# Reading an antibody interface on a bacterial YcaO domain protein

The target, a bacterial YcaO domain-containing protein: MPIEVASKRRKVQRPGAVVVDVTSRGPDPWVRFSPFYPHGDIPVPLSPGVTSASVEGLWQALKVFEGADVDRSKLAVTSMKGLKRTVRRFGPVRGHRAGLAGERLLGYLSARREIYLPAYRWVLENRLQAEVAQLRELTRSEDVVLLDYTTNGDVQDLSTPLSHAALIAEHLRRPSEN

The starting antibody Fv: VH: EVQLVQSGAEVKKPGASVKVSCKASGYLSGKNEAYWVRQAPGQGLEWIGEIVAAVDLRNFNEKFKSRATLTVDTSTSTAYLELSSLRSEDTAVYYCARGSFFDYWGQGTLVTVSS VL: DIQMTQSPSSLSASVGDRVTITCKASQNIGTVLAWFQQKPGKAPKGLIRSASTLQSGVPSRFSGSGSGTDFTLTISSLQPEDFATYYCQQAYSTYPTFGQGTKVEIK

Backbone model:
Amino acid sequence: MPIEVASKRRKVQRPGAVVVDVTSRGPDPWVRFSPFYPHGDIPVPLSPGVTSASVEGLWQALKVFEGADVDRSKLAVTSMKGLKRTVRRFGPVRGHRAGLAGERLLGYLSARREIYLPAYRWVLENRLQAEVAQLRELTRSEDVVLLDYTTNGDVQDLSTPLSHAALIAEHLRRPSEN
Amino acid sequence: EVQLVQSGAEVKKPGASVKVSCKASGYLSGKNEAYWVRQAPGQGLEWIGEIVAAVDLRNFNEKFKSRATLTVDTSTSTAYLELSSLRSEDTAVYYCARGSFFDYWGQGTLVTVSS
Amino acid sequence: DIQMTQSPSSLSASVGDRVTITCKASQNIGTVLAWFQQKPGKAPKGLIRSASTLQSGVPSRFSGSGSGTDFTLTISSLQPEDFATYYCQQAYSTYPTFGQGTKVEIK
């Protein structure tokens, strides 16, 4: 059965589907798929020897604003709340550093490719093997819908935030045998 | 069909301001990003700045940072560039673009600054 | 800033010729590079995205290659409608920059 992504902000209009909420407000074990989940010891891309509690933590730590550079304190935050840094406080976002000690400031596409994707894929591969296997088993007999706040699975579409549910779905897909 | 339609040509005096609009249609409508580029007569392409509303991102070429304002009206799918304190060297065609590789371009807006 | 340097600044070629334009970045930009065509009095038109991916509707005689710092746009068999100025552009950093342009003239 193909796996689908739907917005949590809208009612799912798929009767009989198994709805799996992979956001930070979802139930165990699916909440573990949230980028906010504090798995611990996640390698920070482009920062050898540095780890983060969560993917969101390293994303926020590397984010640069008009009024603020990197914030290493976000690497250690184990709460799934209070991770986001705000434009109200720091002004507009300028980009992400290519590593905590790096000089380069990455554009949004480059930050997705060099920071977000490597970090999230690492979590899928190193922290979520059991949960990925559970989803694969469900898709054999059920129509599965993953809930996220965005449905954007196109890394090159910068007009909306990238959906981690779409990344999960991509990870589960098999080429052509289906 | 995808189109970026810009506002018409403008003639301005030094010291004035100009506001150029860029309205998206087709599947670009509802996508809230814009990149702004200008081209002076006989010259190459010069990036002015960008706005990616979904992530609260705004960046400017330092040359324009003190004089340029970028906004997006999501209800009309229209991006705006406002450039203040105009000088004769600001005479150029102003383009909007969208897409992560500047995939779609507006037709351009000629802004002429003369006394 | 990442400087983008195109070579040559201009060239003349005959219909059917293979034309190669190069673009060099002052630092590693991966594959976050685009090529544009601009005809006189017209807006630029996207040709290549992500260094080598052909934009929709662009003839297959156009191709792009390269990664890191050295990039190439190739026109395998120049046509009369390919008279234009060509620009490369990086979007790797938060400060996108264009090459100075390459004017292609048909003999």

Binder residues are marked HC (heavy chain) or LC (light chain) and numbered sequentially along each chain; unmarked residues belong to the target. The site spans the strand at V93 and R94, the loop and helix from R104 to E114, and the loop from Q156 to P161. All structures and binding changes here are computational predictions, not measurements. Each design is compared with the baseline, the best design so far.

## CDR-H2, CDR-H3 and CDR-L3

HC L57 rests against V93, while HC S100 contacts L158 and hydrogen-bonds to the Q156 backbone. What does HC L57I/S100R do?

Result: It scores far below the baseline, and no reliable pose emerges. Arginine may be too large for its spot, but either substitution could be responsible.

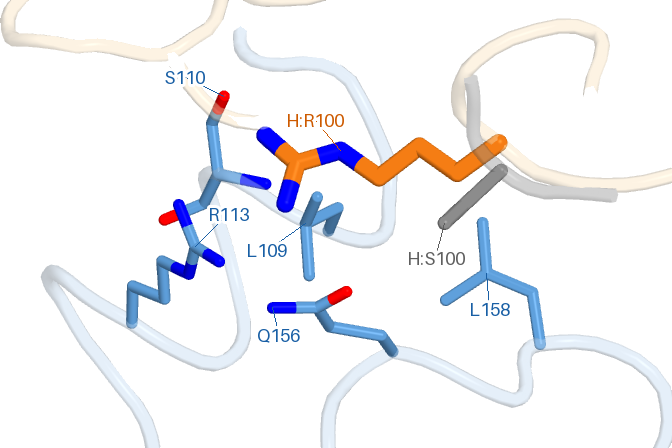
HC S100R, overlaid on the earlier pose near L109, Q156 and L158, with the old side chain gray, the new one orange and target residues blue. In every panel, a dashed line is a polar contact in that particular model; some don't hold up in repeat predictions, and the text doesn't count them.

HC V52 contacts Y108, and LC Y92 lies along R104, L106, S110 and E114, hydrogen-bonding to R104 and E114. How does HC V52A with LC Y92F fare?

Result: The pair is predicted to weaken binding greatly. Alanine no longer reaches Y108, and phenylalanine, lacking a hydroxyl, loses both of those hydrogen bonds. Their separate costs are unknown.

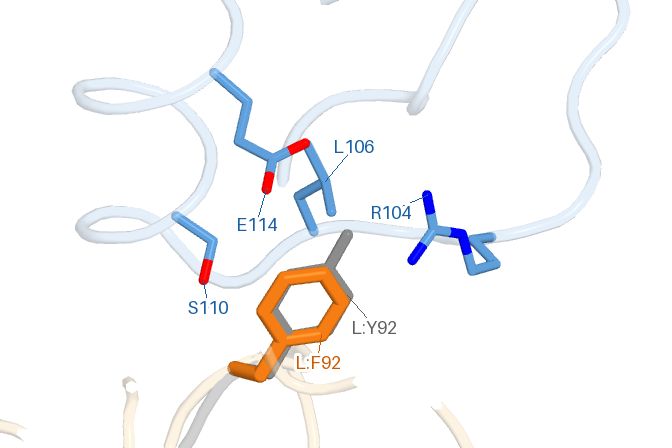
LC Y92F beside R104, L106, S110 and E114.

HC Y35 only grazes L158, which HC S100 also contacts. What follows from HC Y35V/S100T?

Result: This design falls far below the baseline, with no dependable pose. Removing the ring might undermine the loops, or branched threonine might crowd its neighbours; no contacts are available to decide.

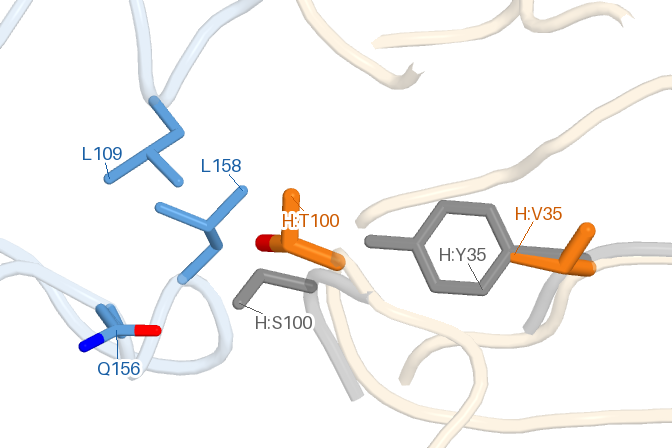
HC Y35V/S100T with L109, Q156 and L158.

## Around L109 and L158

LC V32 sits at the edge of contact with L109, S110 and R113. What happens with the larger ring of LC V32Y?

Result: Predicted binding weakens sharply. The tyrosine hydrogen-bonds to R104 and E114, but HC S100 loses Q156 and L158, and HC K31 loses its packing against S159. The ring probably shifts the binder, so local gains cost contacts elsewhere.

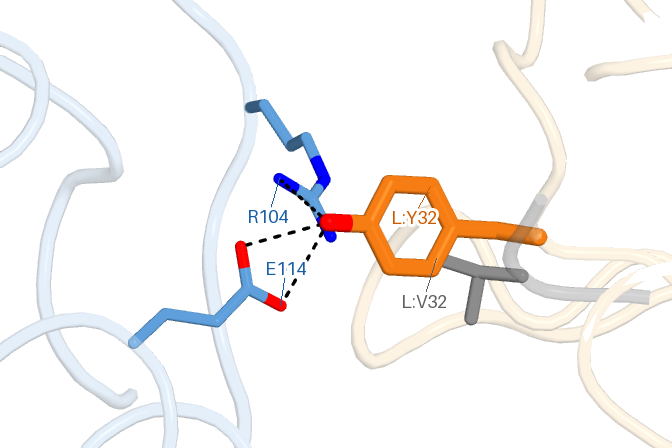
LC V32Y near R104 and E114, with the old binder overlaid on the new pose.

HC A54 skims the stretch from L158 to P161, and HC S100 meets Q156 and L158. Where does HC A54V/S100Y land?

Result: It scores below the baseline. Valine now contacts S159, T160 and P161, and tyrosine contacts L109 and L158 but loses the Q156 hydrogen bond. The added bulk may fit poorly at either position.

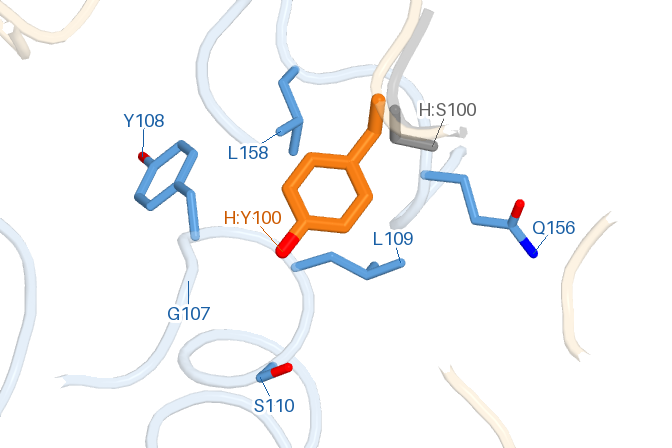
HC S100Y among Y108, L109, Q156 and L158.

HC V52A/A54I shrinks a residue touching Y108 and enlarges one skimming L158 to P161. How does that trade work out?

Result: It is predicted to weaken binding. Isoleucine reaches T160, but the alanine again loses Y108. Both designs carrying HC V52A have lost ground, suggesting that this hydrophobic contact matters, though neither isolates it.

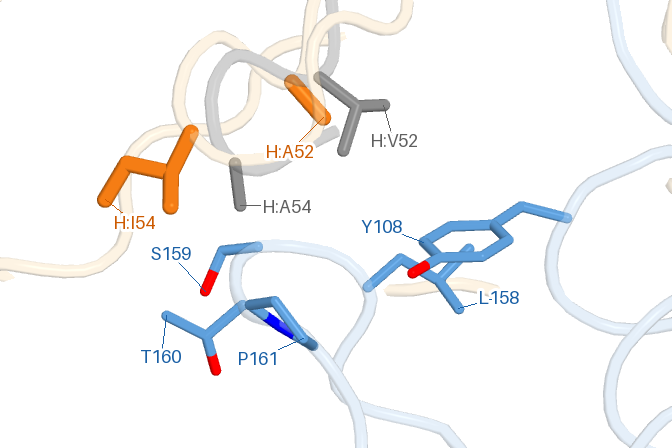
HC V52A/A54I near Y108, L158, T160 and P161.

HC S100A removes only the hydroxyl from the serine that meets L158 and the Q156 backbone. What is the effect?

Result: The design scores above the baseline and replaces it. Alanine keeps the L158 contact and gives up the hydrogen bond. Burying a hydroxyl beside leucine may cost more than the bond repays. A preference for small, nonpolar residues would also fit the arginine, threonine and tyrosine designs.

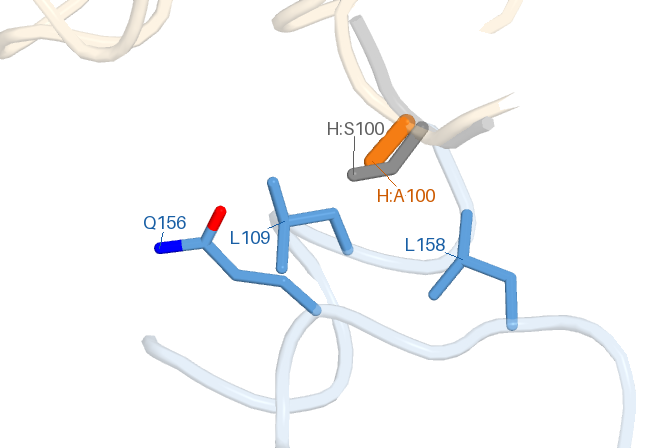
HC S100A beside L109, Q156 and L158.

## The strand and the R104 loop

With HC A100 in place, HC L57 still contacts V93, and LC Y92 bonds to R104 and E114. What comes of HC L57W with LC Y92F?

Result: A large weakening of binding is predicted. Tryptophan spreads across V93, R94, G95, G107 and Y108, while phenylalanine loses the hydroxyl's bonds. The bulky indole may strain the fit, but the blame cannot be divided.

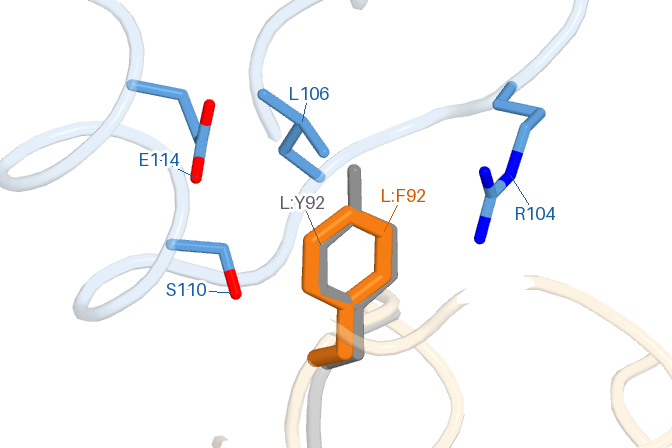
LC Y92F against R104, L106, S110 and E114.

HC V52 touches Y108, and LC S93 lies just off L105, L106 and G107. What about HC V52I with LC S93D?

Result: Together they are predicted to strengthen binding, and both join the baseline. Isoleucine spans Y108 and L158, plausibly filling a hydrophobic gap. Aspartate remains peripheral, though its charge may suit nearby R104. LC Y92 loses its R104 hydrogen bond, so that bond appears dispensable.

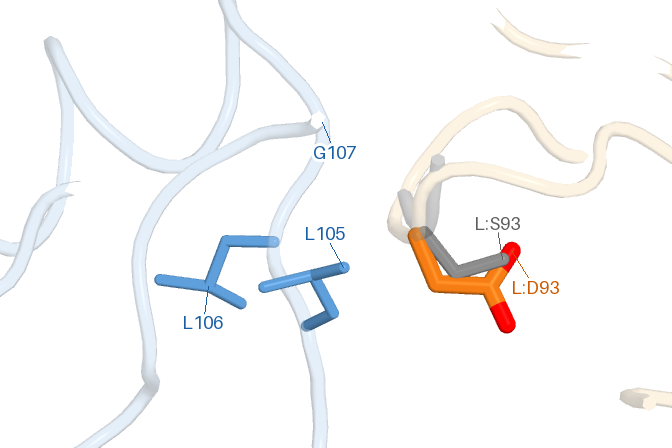
LC S93D next to L105, L106 and G107.

HC E33 brushes S159, and LC D93 brushes L105 to G107. What if HC E33L with LC D93A removes both acids?

Result: The score drops far below the baseline. Leucine contacts E103 and the alanine backbone bonds to R104, but LC Q27 loses its own R104 hydrogen bond. Losing negative charge near an arginine-rich surface may hurt, although the contacts offer no firm explanation.

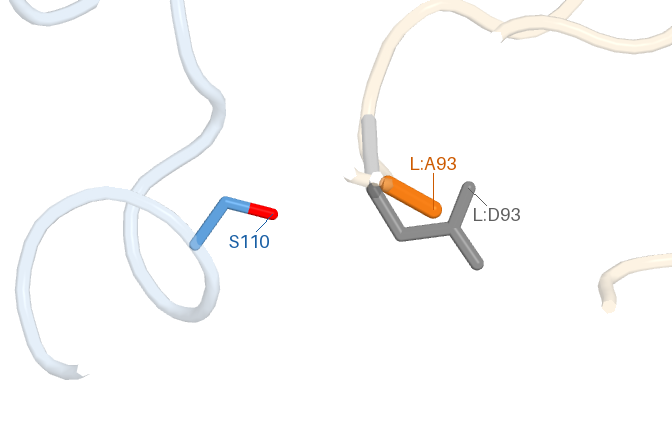
LC D93A with S110, the old binder overlaid on the new pose.

## The helix face and its surroundings

LC S50 hydrogen-bonds to R113, and LC T94 holds L105 through packing and a backbone hydrogen bond. How does LC S50D/T94A compare?

Result: It scores above the baseline, and both substitutions carry forward. Aspartate forms a salt bridge with R113 and a hydrogen bond to Q156. Alanine preserves both L105 interactions, and LC Y95 gains contacts with R94 and L105. Charge pairing is a likely contributor, though neither substitution is tested alone.

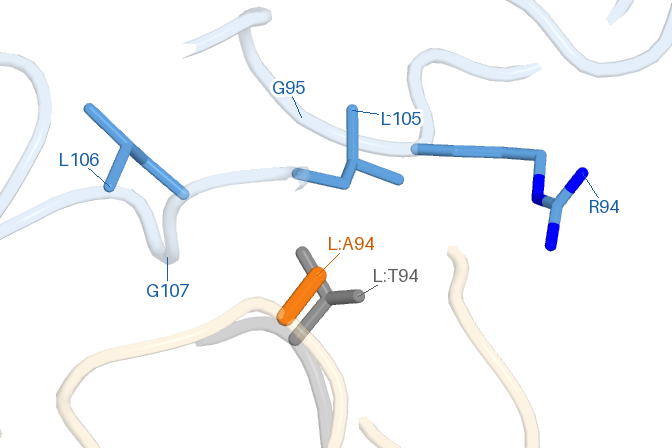
LC T94A near R94, L105 and L106.

HC F101 lies against L109, and LC Y92 covers R104, L106, S110 and E114. What does HC F101T with LC Y92K bring?

Result: Binding is predicted to weaken. Lysine makes a salt bridge with E114, but threonine loses L109, and LC R49 and LC D50 lose their bonds to Q156. The new charge pairing apparently cannot make up for two missing aromatic rings.

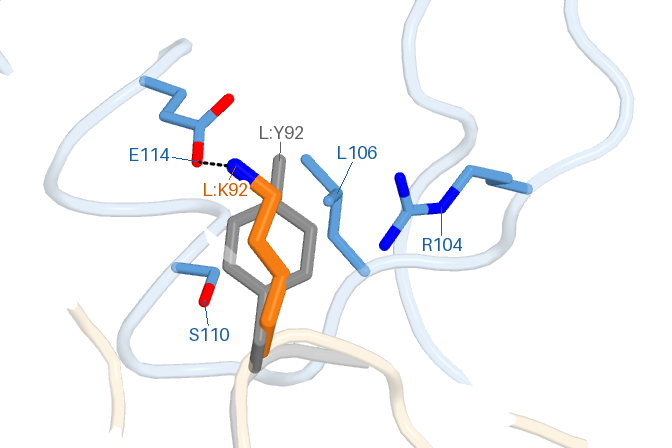
LC Y92K with R104, L106, S110 and E114.

HC N32 hardly reaches S159, while the LC Y92 hydroxyl bonds to E114. What happens with HC N32K and LC Y92F?

Result: The design scores about level with the baseline, which stays. Lysine remains marginal; phenylalanine loses the E114 bond but keeps the packing and backbone bonds. The hydroxyl thus seems optional here. The earlier LC Y92F losses may reflect their partner substitutions or their different baselines.

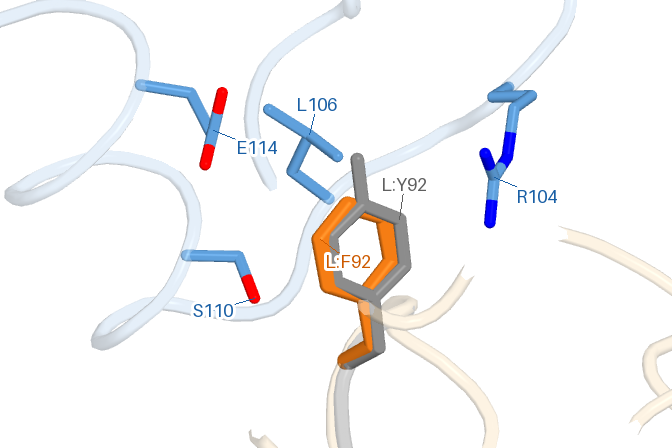
LC Y92F alongside R104, L106, S110 and E114.

LC T31 makes only glancing contact with R113. What does LC T31G change?

Result: Predicted binding is essentially unchanged, and the baseline stands. Glycine has no lasting target contact, suggesting that the threonine contributes little.

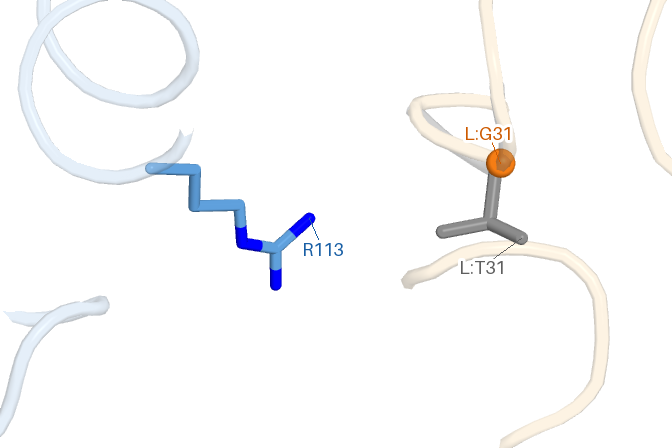
LC T31G near R113.

## CDR-H2 against the strand

HC L57 still contacts only V93. How does HC L57Y fare?

Result: It scores about the same as the baseline and is not adopted. Tyrosine keeps V93, adds G95, H96 and Y108, and hydrogen-bonds to H96. An aromatic ring can evidently fit, but the cost of burying its hydroxyl may offset the extra contacts.

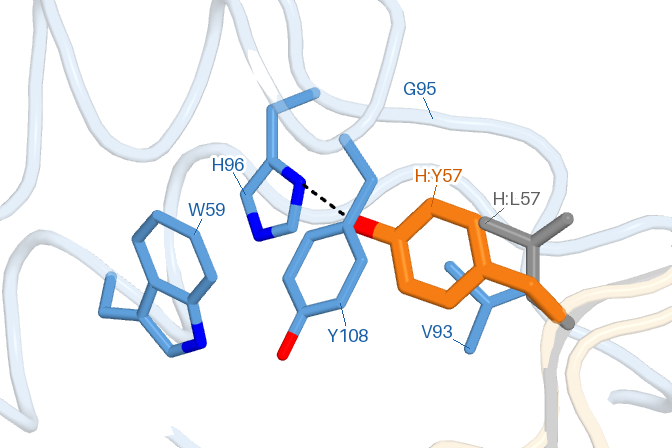
HC L57Y among V93, G95, H96 and Y108.

## What this target wants

The best design carries HC V52I/S100A and LC S50D/S93D/T94A. It scores far above the start, with a confidently predicted interface.

Its sequence: VH: EVQLVQSGAEVKKPGASVKVSCKASGYLSGKNEAYWVRQAPGQGLEWIGEIIAAVDLRNFNEKFKSRATLTVDTSTSTAYLELSSLRSEDTAVYYCARGAFFDYWGQGTLVTVSS VL: DIQMTQSPSSLSASVGDRVTITCKASQNIGTVLAWFQQKPGKAPKGLIRDASTLQSGVPSRFSGSGSGTDFTLTISSLQPEDFATYYCQQAYDAYPTFGQGTKVEIK

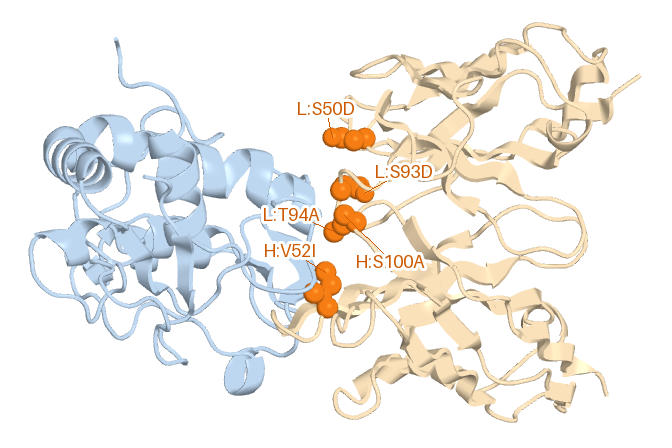
The final complex, with the target pale blue, the binder pale orange and side chains that differ from the start as orange spheres.

The predictions favor a closely fitted hydrophobic centre: HC I52 across Y108 and L158, HC V55 against Y108, small HC A100 against L158, and aromatic HC F101 against L109. HC A100 is the only gain traced to a single substitution.

Backbone hydrogen bonds anchor the surroundings, from HC D56 and HC R58 to V93, from LC A94 to L105, and from LC Y92 to G107. LC position 92 appears to want a ring, with or without a hydroxyl, and HC position 57 accepts leucine or tyrosine. At the edges, the favored design pairs LC D50 with R113 and HC K31 with D157, and keeps the acids HC E33 and LC D93.

The predictions argue against tyrosine at LC position 32 and, less certainly because the substitutions come paired, against bulk at HC positions 54 and 100 or smaller residues at HC positions 35, 52 and 101. Extra contacts alone do not bring better predicted binding, especially when established ones are lost.